Mutating a minibinder against Archaeoglobus fulgidus AF_1218

The target is the uncharacterized protein AF_1218.

Target sequence: MNGEVESRLRKYLERDKNGLRRELLRVLLEGKKFTTSEIHDILSRRGYSISPRGVSAMVGLISARLGILKTELGEKNRYYLKSEYADLVRKIVEEFE

Starting binder sequence: NSFSEEERNRLPQVAMEALMRTFRRLLERIKSAREKGRGWAEYDEIEERLLEAIDRISALEQQ

Computed backbone of the complex, before any changes:
Amino acid sequence: MNGEVESRLRKYLERDKNGLRRELLRVLLEGKKFTTSEIHDILSRRGYSISPRGVSAMVGLISARLGILKTELGEKNRYYLKSEYADLVRKIVEEFE
Amino acid sequence: NSFSEEERNRLPQVAMEALMRTFRRLLERIKSAREKGRGWAEYDEIEERLLEAIDRISALEQQ
């Protein structure tokens, strides 16, 4: 049962005042591995005002708070949802729409 | 103002480096709390303030 992760995710999204936390998770739900630069480009095109370093910081916070991300090491690190949490993340993000 | 032009140009970078060190320590505390099953609700406000500071200093770095 993913009860502990589910509780953390709900608390994380309850404080999402401008929709940025939800939108970052929606990007990760696309099923691709992303660099923080790619995430920043997507969020910027969708109208979110956040710096590249801010995106990097948010990705780090999601990893630390929720434990739902994997990192693929390379010349630039790539981030993606752990497969075991993708369905849960989708369910919860949809509840906060 | 006793700062040289080069010193003024580096102030935002120095501030960002210090901020990122503080931020990394916060991440380790949050991760440790999660692993121990402890709450971190009191970190939410600090997180928001640090993200705002990162964005503000990032803007200064671009000048």
């Amino acid at each position: 049962m993913n009860g502990e992760v589910e509780s953390r995710l709900r608390k994380y999204l309850e404080r999402d005042k401008n929709g940025l936390r939800r939108e970052l998770l929606r990007v990760l739900l696309e099923g691709k591995k992303f660099t923080t630069s790619e995430i920043h480009d997507i969020l910027s095109r969708r109208g979110y005002s956040i710096s590249p370093r801010g995106v990097s910081a948010m990705v780090g916070l999601i990893s630390a708070r929720l434990g739902i991300l994997k990192t693929e090491l390379g010349e630039k690190n790539r981030y993606y949802l752990k497969s075991e949490y993708a369905d849960l993340v989708r369910k919860i993000v949809e509840e906060f729409e | 103002n006793s700062f040289s032009e080069e010193e003024r140009n580096r102030l935002p970078q120095v501030a960002m480096e210090a901020l990122m060190r503080t931020f990394r320590r916060l991440l380790e505390r949050i991760k440790s709390a999660r692993e121990k099953g402890r709450g971190w609700a009191e970190y939410d406000e600090i997180e928001e303030r640090l993200l705002e500071a990162i964005d503000r200093i990032s803007a200064l770095e671009q000048q």

Every structure here, like every gain, loss or neutral effect, is a computational estimate rather than a measurement.

How does Y43Q/E52D, in the binder's second helix, compare with the starting design?

Result: It probably ranks lower, and the starting design remains the current lead. Neither original residue has a steady partner on the target; Gln43 only grazes target Arg65, and Asp52 stays free. Binder Trp40 loses its packing against target Arg8 and Arg65, which may explain the likely decline.

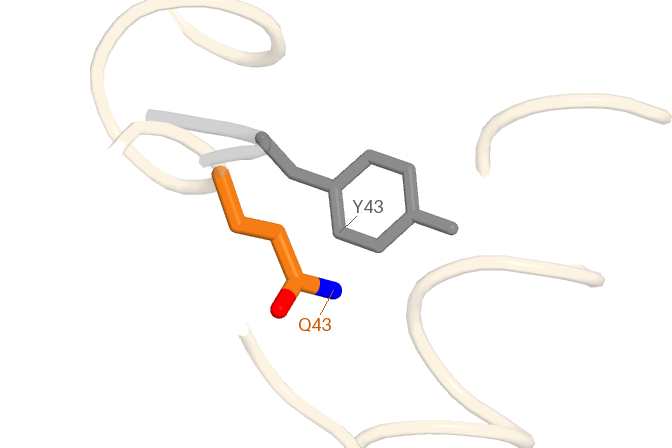
Y43Q, with the old binder overlaid on the new pose and no target residue near enough to draw; close-ups show old side chains gray, new ones orange and target residues blue. Here and below, any dashes link polar atoms that lie close in one sampled model; the text counts only contacts that most of the models share.

What does W40E/Q62A do in the same helix?

Result: It is predicted to be tolerated, without gain, and is not kept. Where Trp40 lies against target Arg8 and Arg65, Glu40 forms salt bridges with them, apparently an even trade of aromatic packing for charge pairing. Binder position 62 has no steady contact in either form.

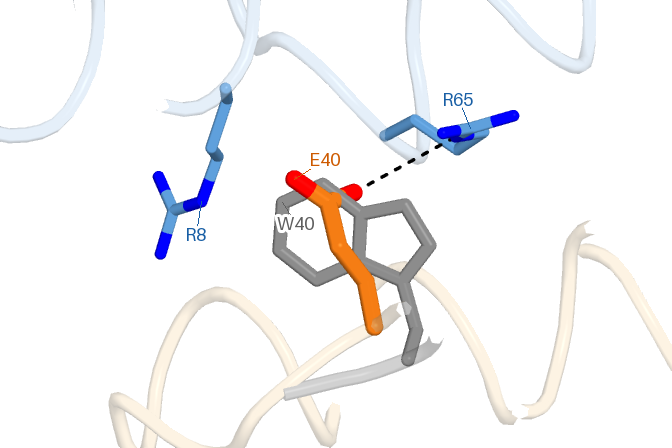
W40E beside target Arg8 and Arg65.

What happens with W40E/L51E/Q62A?

Result: This mutant scores above the starting design and becomes the current lead. Leu51 rests on hydrophobic target Ala57, Met58 and Leu61, whereas Glu51 forms salt bridges with target Arg15 and Arg21. The binder shifts, bringing its Ile54 onto target Ala57, while its Glu40 meets target Lys11 and Arg65. Only L51E separates this mutant from the previous one, so the gain in this background traces to it, plausibly through charge complementarity.

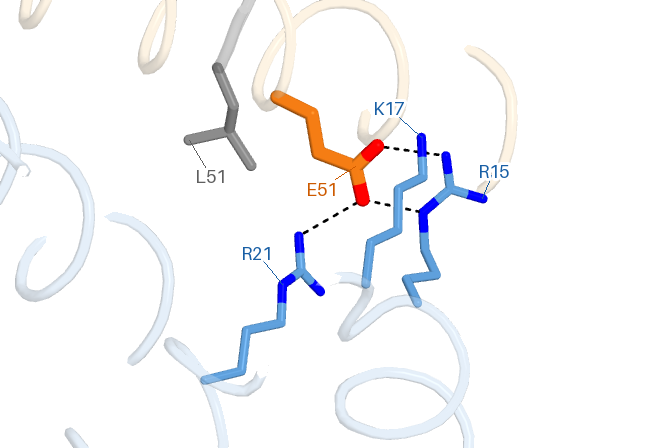
L51E, overlaid on the new pose, with target Arg15, Lys17 and Arg21.

How does E47H/E52D fare on this background?

Result: It ranks higher, and both mutations are carried forward. Glu47 forms salt bridges with target Arg21 and Arg65; His47 instead lies against that Arg65 and hydrogen-bonds to it. Binder Glu51 picks up a salt bridge to the same arginine, and binder Leu50 reaches target Leu61. This rearrangement may help, but Asp52, although it has no steady contact, cannot be excluded as a contributor.

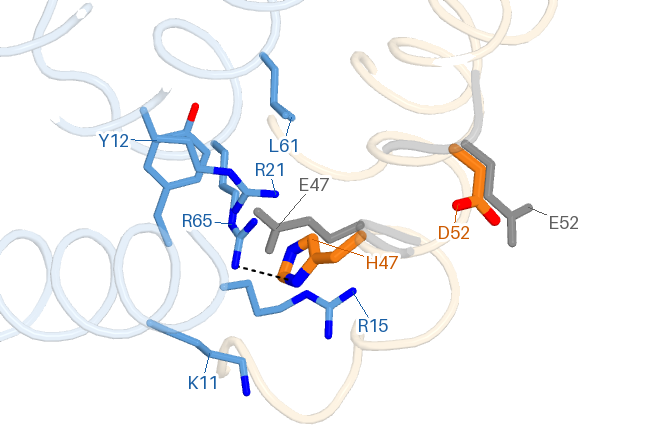
E47H/E52D with target residues including Arg15, Arg21, Leu61 and Arg65.

What follows from K31F/E48W, which puts an aromatic ring on each helix?

Result: The mutant scores far below the current lead and is dropped. In the lead, Lys31 leans on target Ala64 and Glu48 brushes target Arg15. The mutant cannot be placed reliably, so its contacts are unknown and neither ring can be singled out.

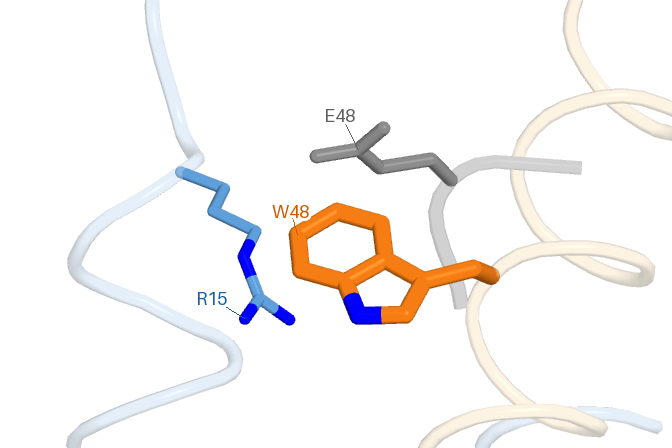
E48W beside target Arg15.

How does R34I/E48L compare?

Result: It is strongly disfavored by the calculation and is set aside. Binder Arg34, in the first helix, touches target Arg8, Leu66 and Gly67 and hydrogen-bonds to the backbone of target Ala64. An isoleucine side chain cannot make that bond, a possible cause, though there is no dependable model of the complex to check.

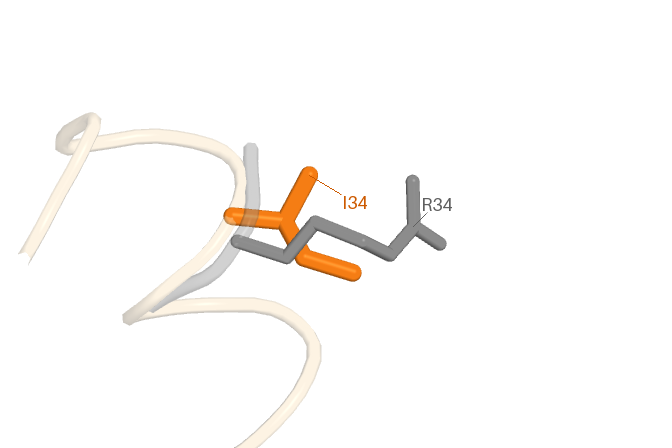
R34I, overlaid on the new pose, with no target residue near enough to draw.

What is the effect of L27A/H47E?

Result: It is predicted to be severely damaging, so the current lead stays. Binder Leu27 covers target Gly60, Leu61 and Ala64, a surface that alanine may be too short to reach. The His47 contact with target Arg65 is altered too, and with the mutant's placement uncertain, the effects cannot be separated.

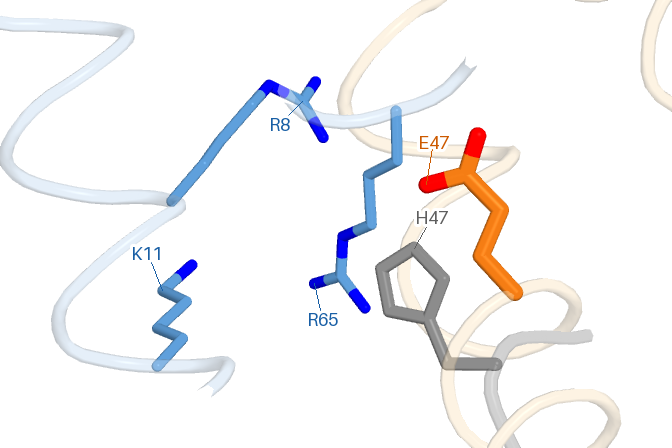
H47E with target Arg8, Lys11 and Arg65.

Where does S2N/F23E rank?

Result: It ranks far lower and is discarded. Binder Ser2 is a loop residue without a steady partner, while Phe23 in the first helix sits on target Ala57. No trustworthy pose emerges, but putting a charge against that nonpolar spot seems the likelier problem.

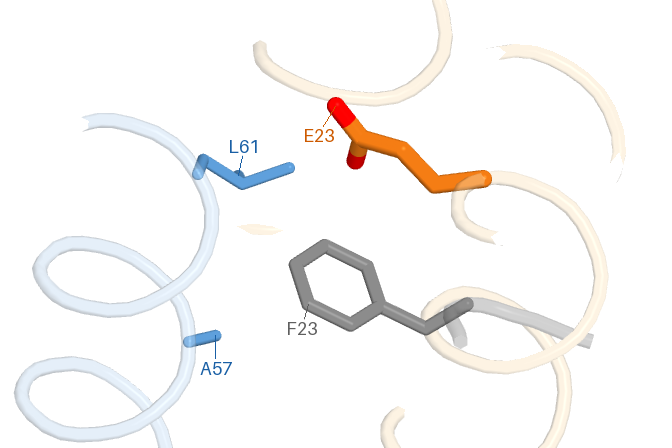
F23E with target Ala57 and Leu61.

What about L27F/K31L/E48D?

Result: The calculation heavily disfavors it, and it is not kept. Binder Leu27 and Lys31 both meet target Ala64, and Glu48 only skims target Arg15. A rigid ring at position 27 might crowd the closely apposed helices, but the new contacts cannot be modelled with confidence.

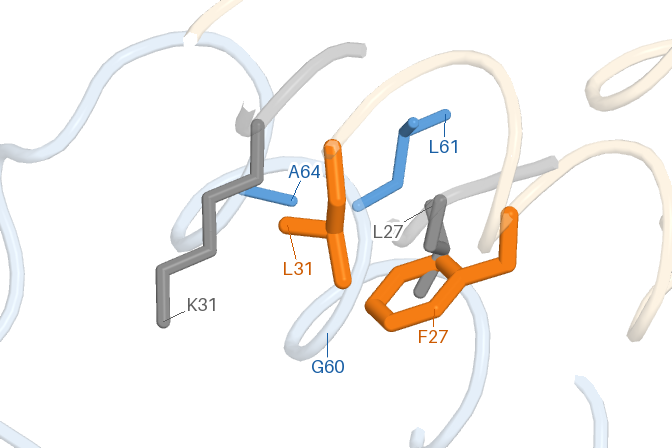
L27F/K31L with target Gly60, Leu61 and Ala64.

How does I46L/H47E perform?

Result: It scores below the current lead, which stands. Binder position 46 has no steady contact either way. Glu47 regains its salt bridges with target Arg21 and Arg65, while binder Glu51 loses its own to Arg65 and binder Arg34 leaves target Gly67, partly undoing the earlier rearrangement.

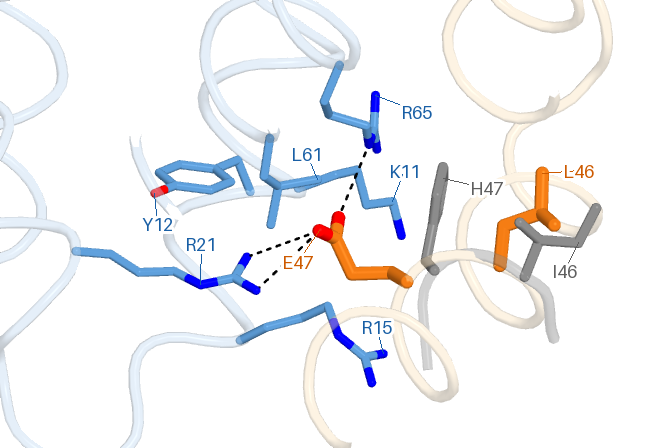
I46L/H47E with target residues including Arg15, Arg21 and Arg65.

And how does A41S/H47E perform?

Result: It ranks about level with the current lead and is not adopted. Ser41 gives up alanine's faint contact with target Lys11, and Glu47 again pairs with target Arg21 and Arg65. Glutamate at 47 is therefore not always costly, and the contacts do not clearly explain why this mutant and the previous one differ.

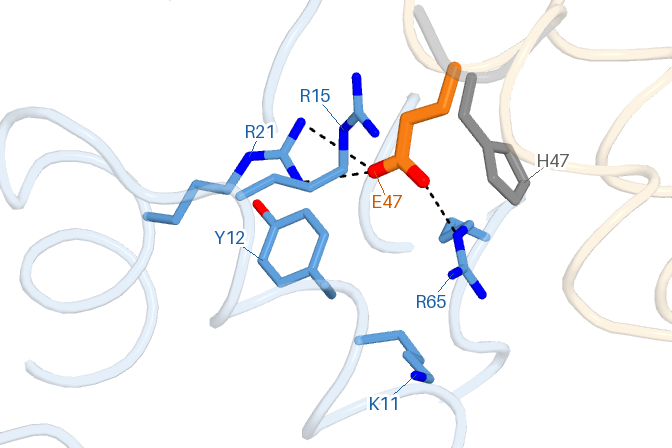
H47E with target Lys11, Tyr12, Arg15, Arg21 and Arg65.

What does Y43Q/E48L bring?

Result: It is predicted to be slightly advantageous and becomes the current lead. Unlike the unengaged Tyr43, Gln43 hydrogen-bonds to target Arg65, and Leu48 settles against target Arg15, which Glu48 hardly reaches. Binder Asp44 gains a salt bridge to target Arg65, although binder Leu27 loses some packing. Neither mutation can be credited alone, but leucine's acceptance here points toward R34I as the trouble in R34I/E48L.

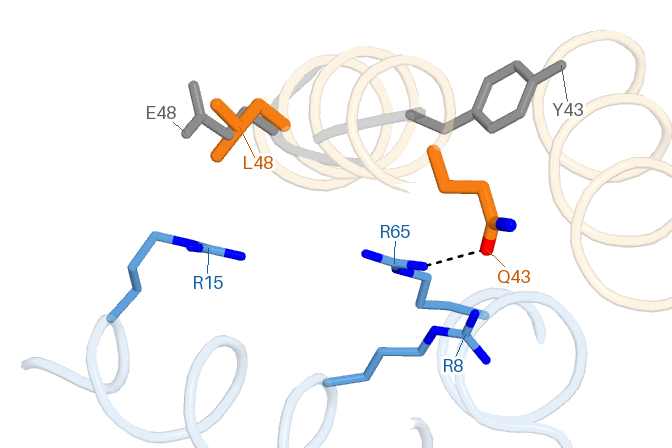
Y43Q/E48L, overlaid on the new pose, with target Arg8, Arg15 and Arg65.

What comes of K31W/H47Q?

Result: The pair is predicted to be tolerated, leaving the current lead unchanged. Trp31 keeps lysine's contact with target Ala64 and adds target Ser63. Gln47 preserves the hydrogen bond to target Arg65 but lacks histidine's contacts with target Tyr12, Arg15 and Leu61. The mutations may each be neutral, or they may offset each other.

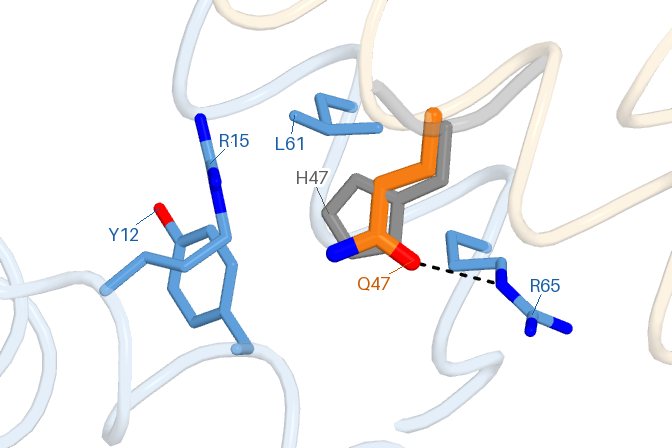
H47Q with target Tyr12, Arg15, Leu61 and Arg65.

How does I54L/E61K, farther along the second helix, fare?

Result: It scores far below the current lead and is rejected. Binder Ile54 fits against target Ala57, Met58 and Leu61, while binder Glu61 hydrogen-bonds to target Ser51 and forms a salt bridge with target Arg53. Lysine would plausibly repel that arginine, but the mutant has no reliable placement, and the altered branching at 54 could also matter.

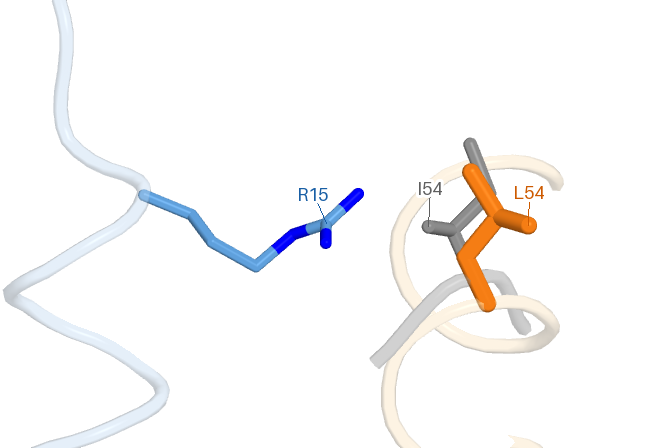
I54L, overlaid on the new pose, with target Arg15.

Where does N9R/L27Q/R49E fall in the ranking?

Result: It ranks slightly lower and is not retained. Binder positions 9 and 49 have no steady target partners before or after. Gln27 keeps leucine's contact with target Gly60 and adds a hydrogen bond to its backbone. Losses elsewhere, including binder Leu48 packing against target Arg15 and the bond from binder Ser58 to target Ser51, may outweigh that addition.

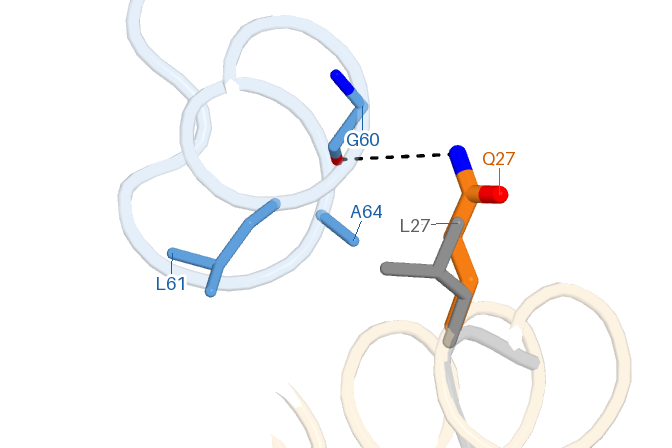
L27Q with target Gly60, Leu61 and Ala64.

What does K31I/Q43D/E51D do?

Result: It scores about the same, and the current lead is kept. Ile31 still touches target Ala64, while Asp43 loses glutamine's hydrogen bond to target Arg65. Asp51 retains the salt bridges to target Arg15 and Arg21, suggesting that charge matters more than length there.

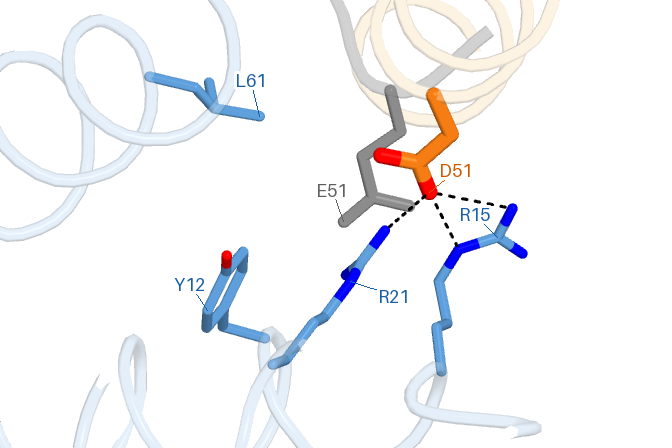
E51D with target Tyr12, Arg15, Arg21 and Leu61.

The best design overall is the lead established by Y43Q/E48L. It carries W40E/Y43Q/E47H/E48L/L51E/E52D/Q62A, ranks far higher than the starting design and has a confidently predicted interface.

Final binder sequence: NSFSEEERNRLPQVAMEALMRTFRRLLERIKSAREKGRGEAEQDEIHLRLEDAIDRISALEAQ

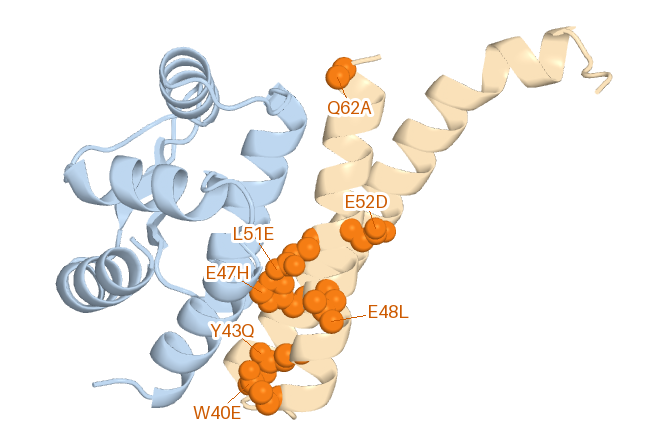
The final complex, with the target pale blue, the binder pale orange and side chains that differ from the start as orange spheres.

The predictions favor a binder whose second helix presents acidic side chains to the target's basic surface. The clearest case is binder position 51, where glutamate outranks leucine by an apparent pairing with target Arg15 and Arg21, and aspartate also seems to serve. Binder Glu40 and Asp44 between them engage target Arg8, Lys11 and Arg65, while binder Glu61 meets target Arg53. Target Arg65 also takes hydrogen bonds from binder Gln43 and His47, though neither appears indispensable, and binder Leu48 can lie along target Arg15.

Beside these charges, the predictions favor keeping binder Phe23, Leu27, Ile30, Leu50 and Ile54 as a hydrophobic face against the target helix from Ala57 to Arg65, with binder Arg34 bonding to the backbone of target Ala64. Binder position 31 appears more permissive, accepting tryptophan or isoleucine. The changes to be wary of are a charge at binder position 23, alanine or phenylalanine at 27, loss of arginine at 34, and the pairs K31F/E48W and I54L/E61K. All occur in strongly disfavored mutants with more than one mutation, so blame for any single change remains an inference.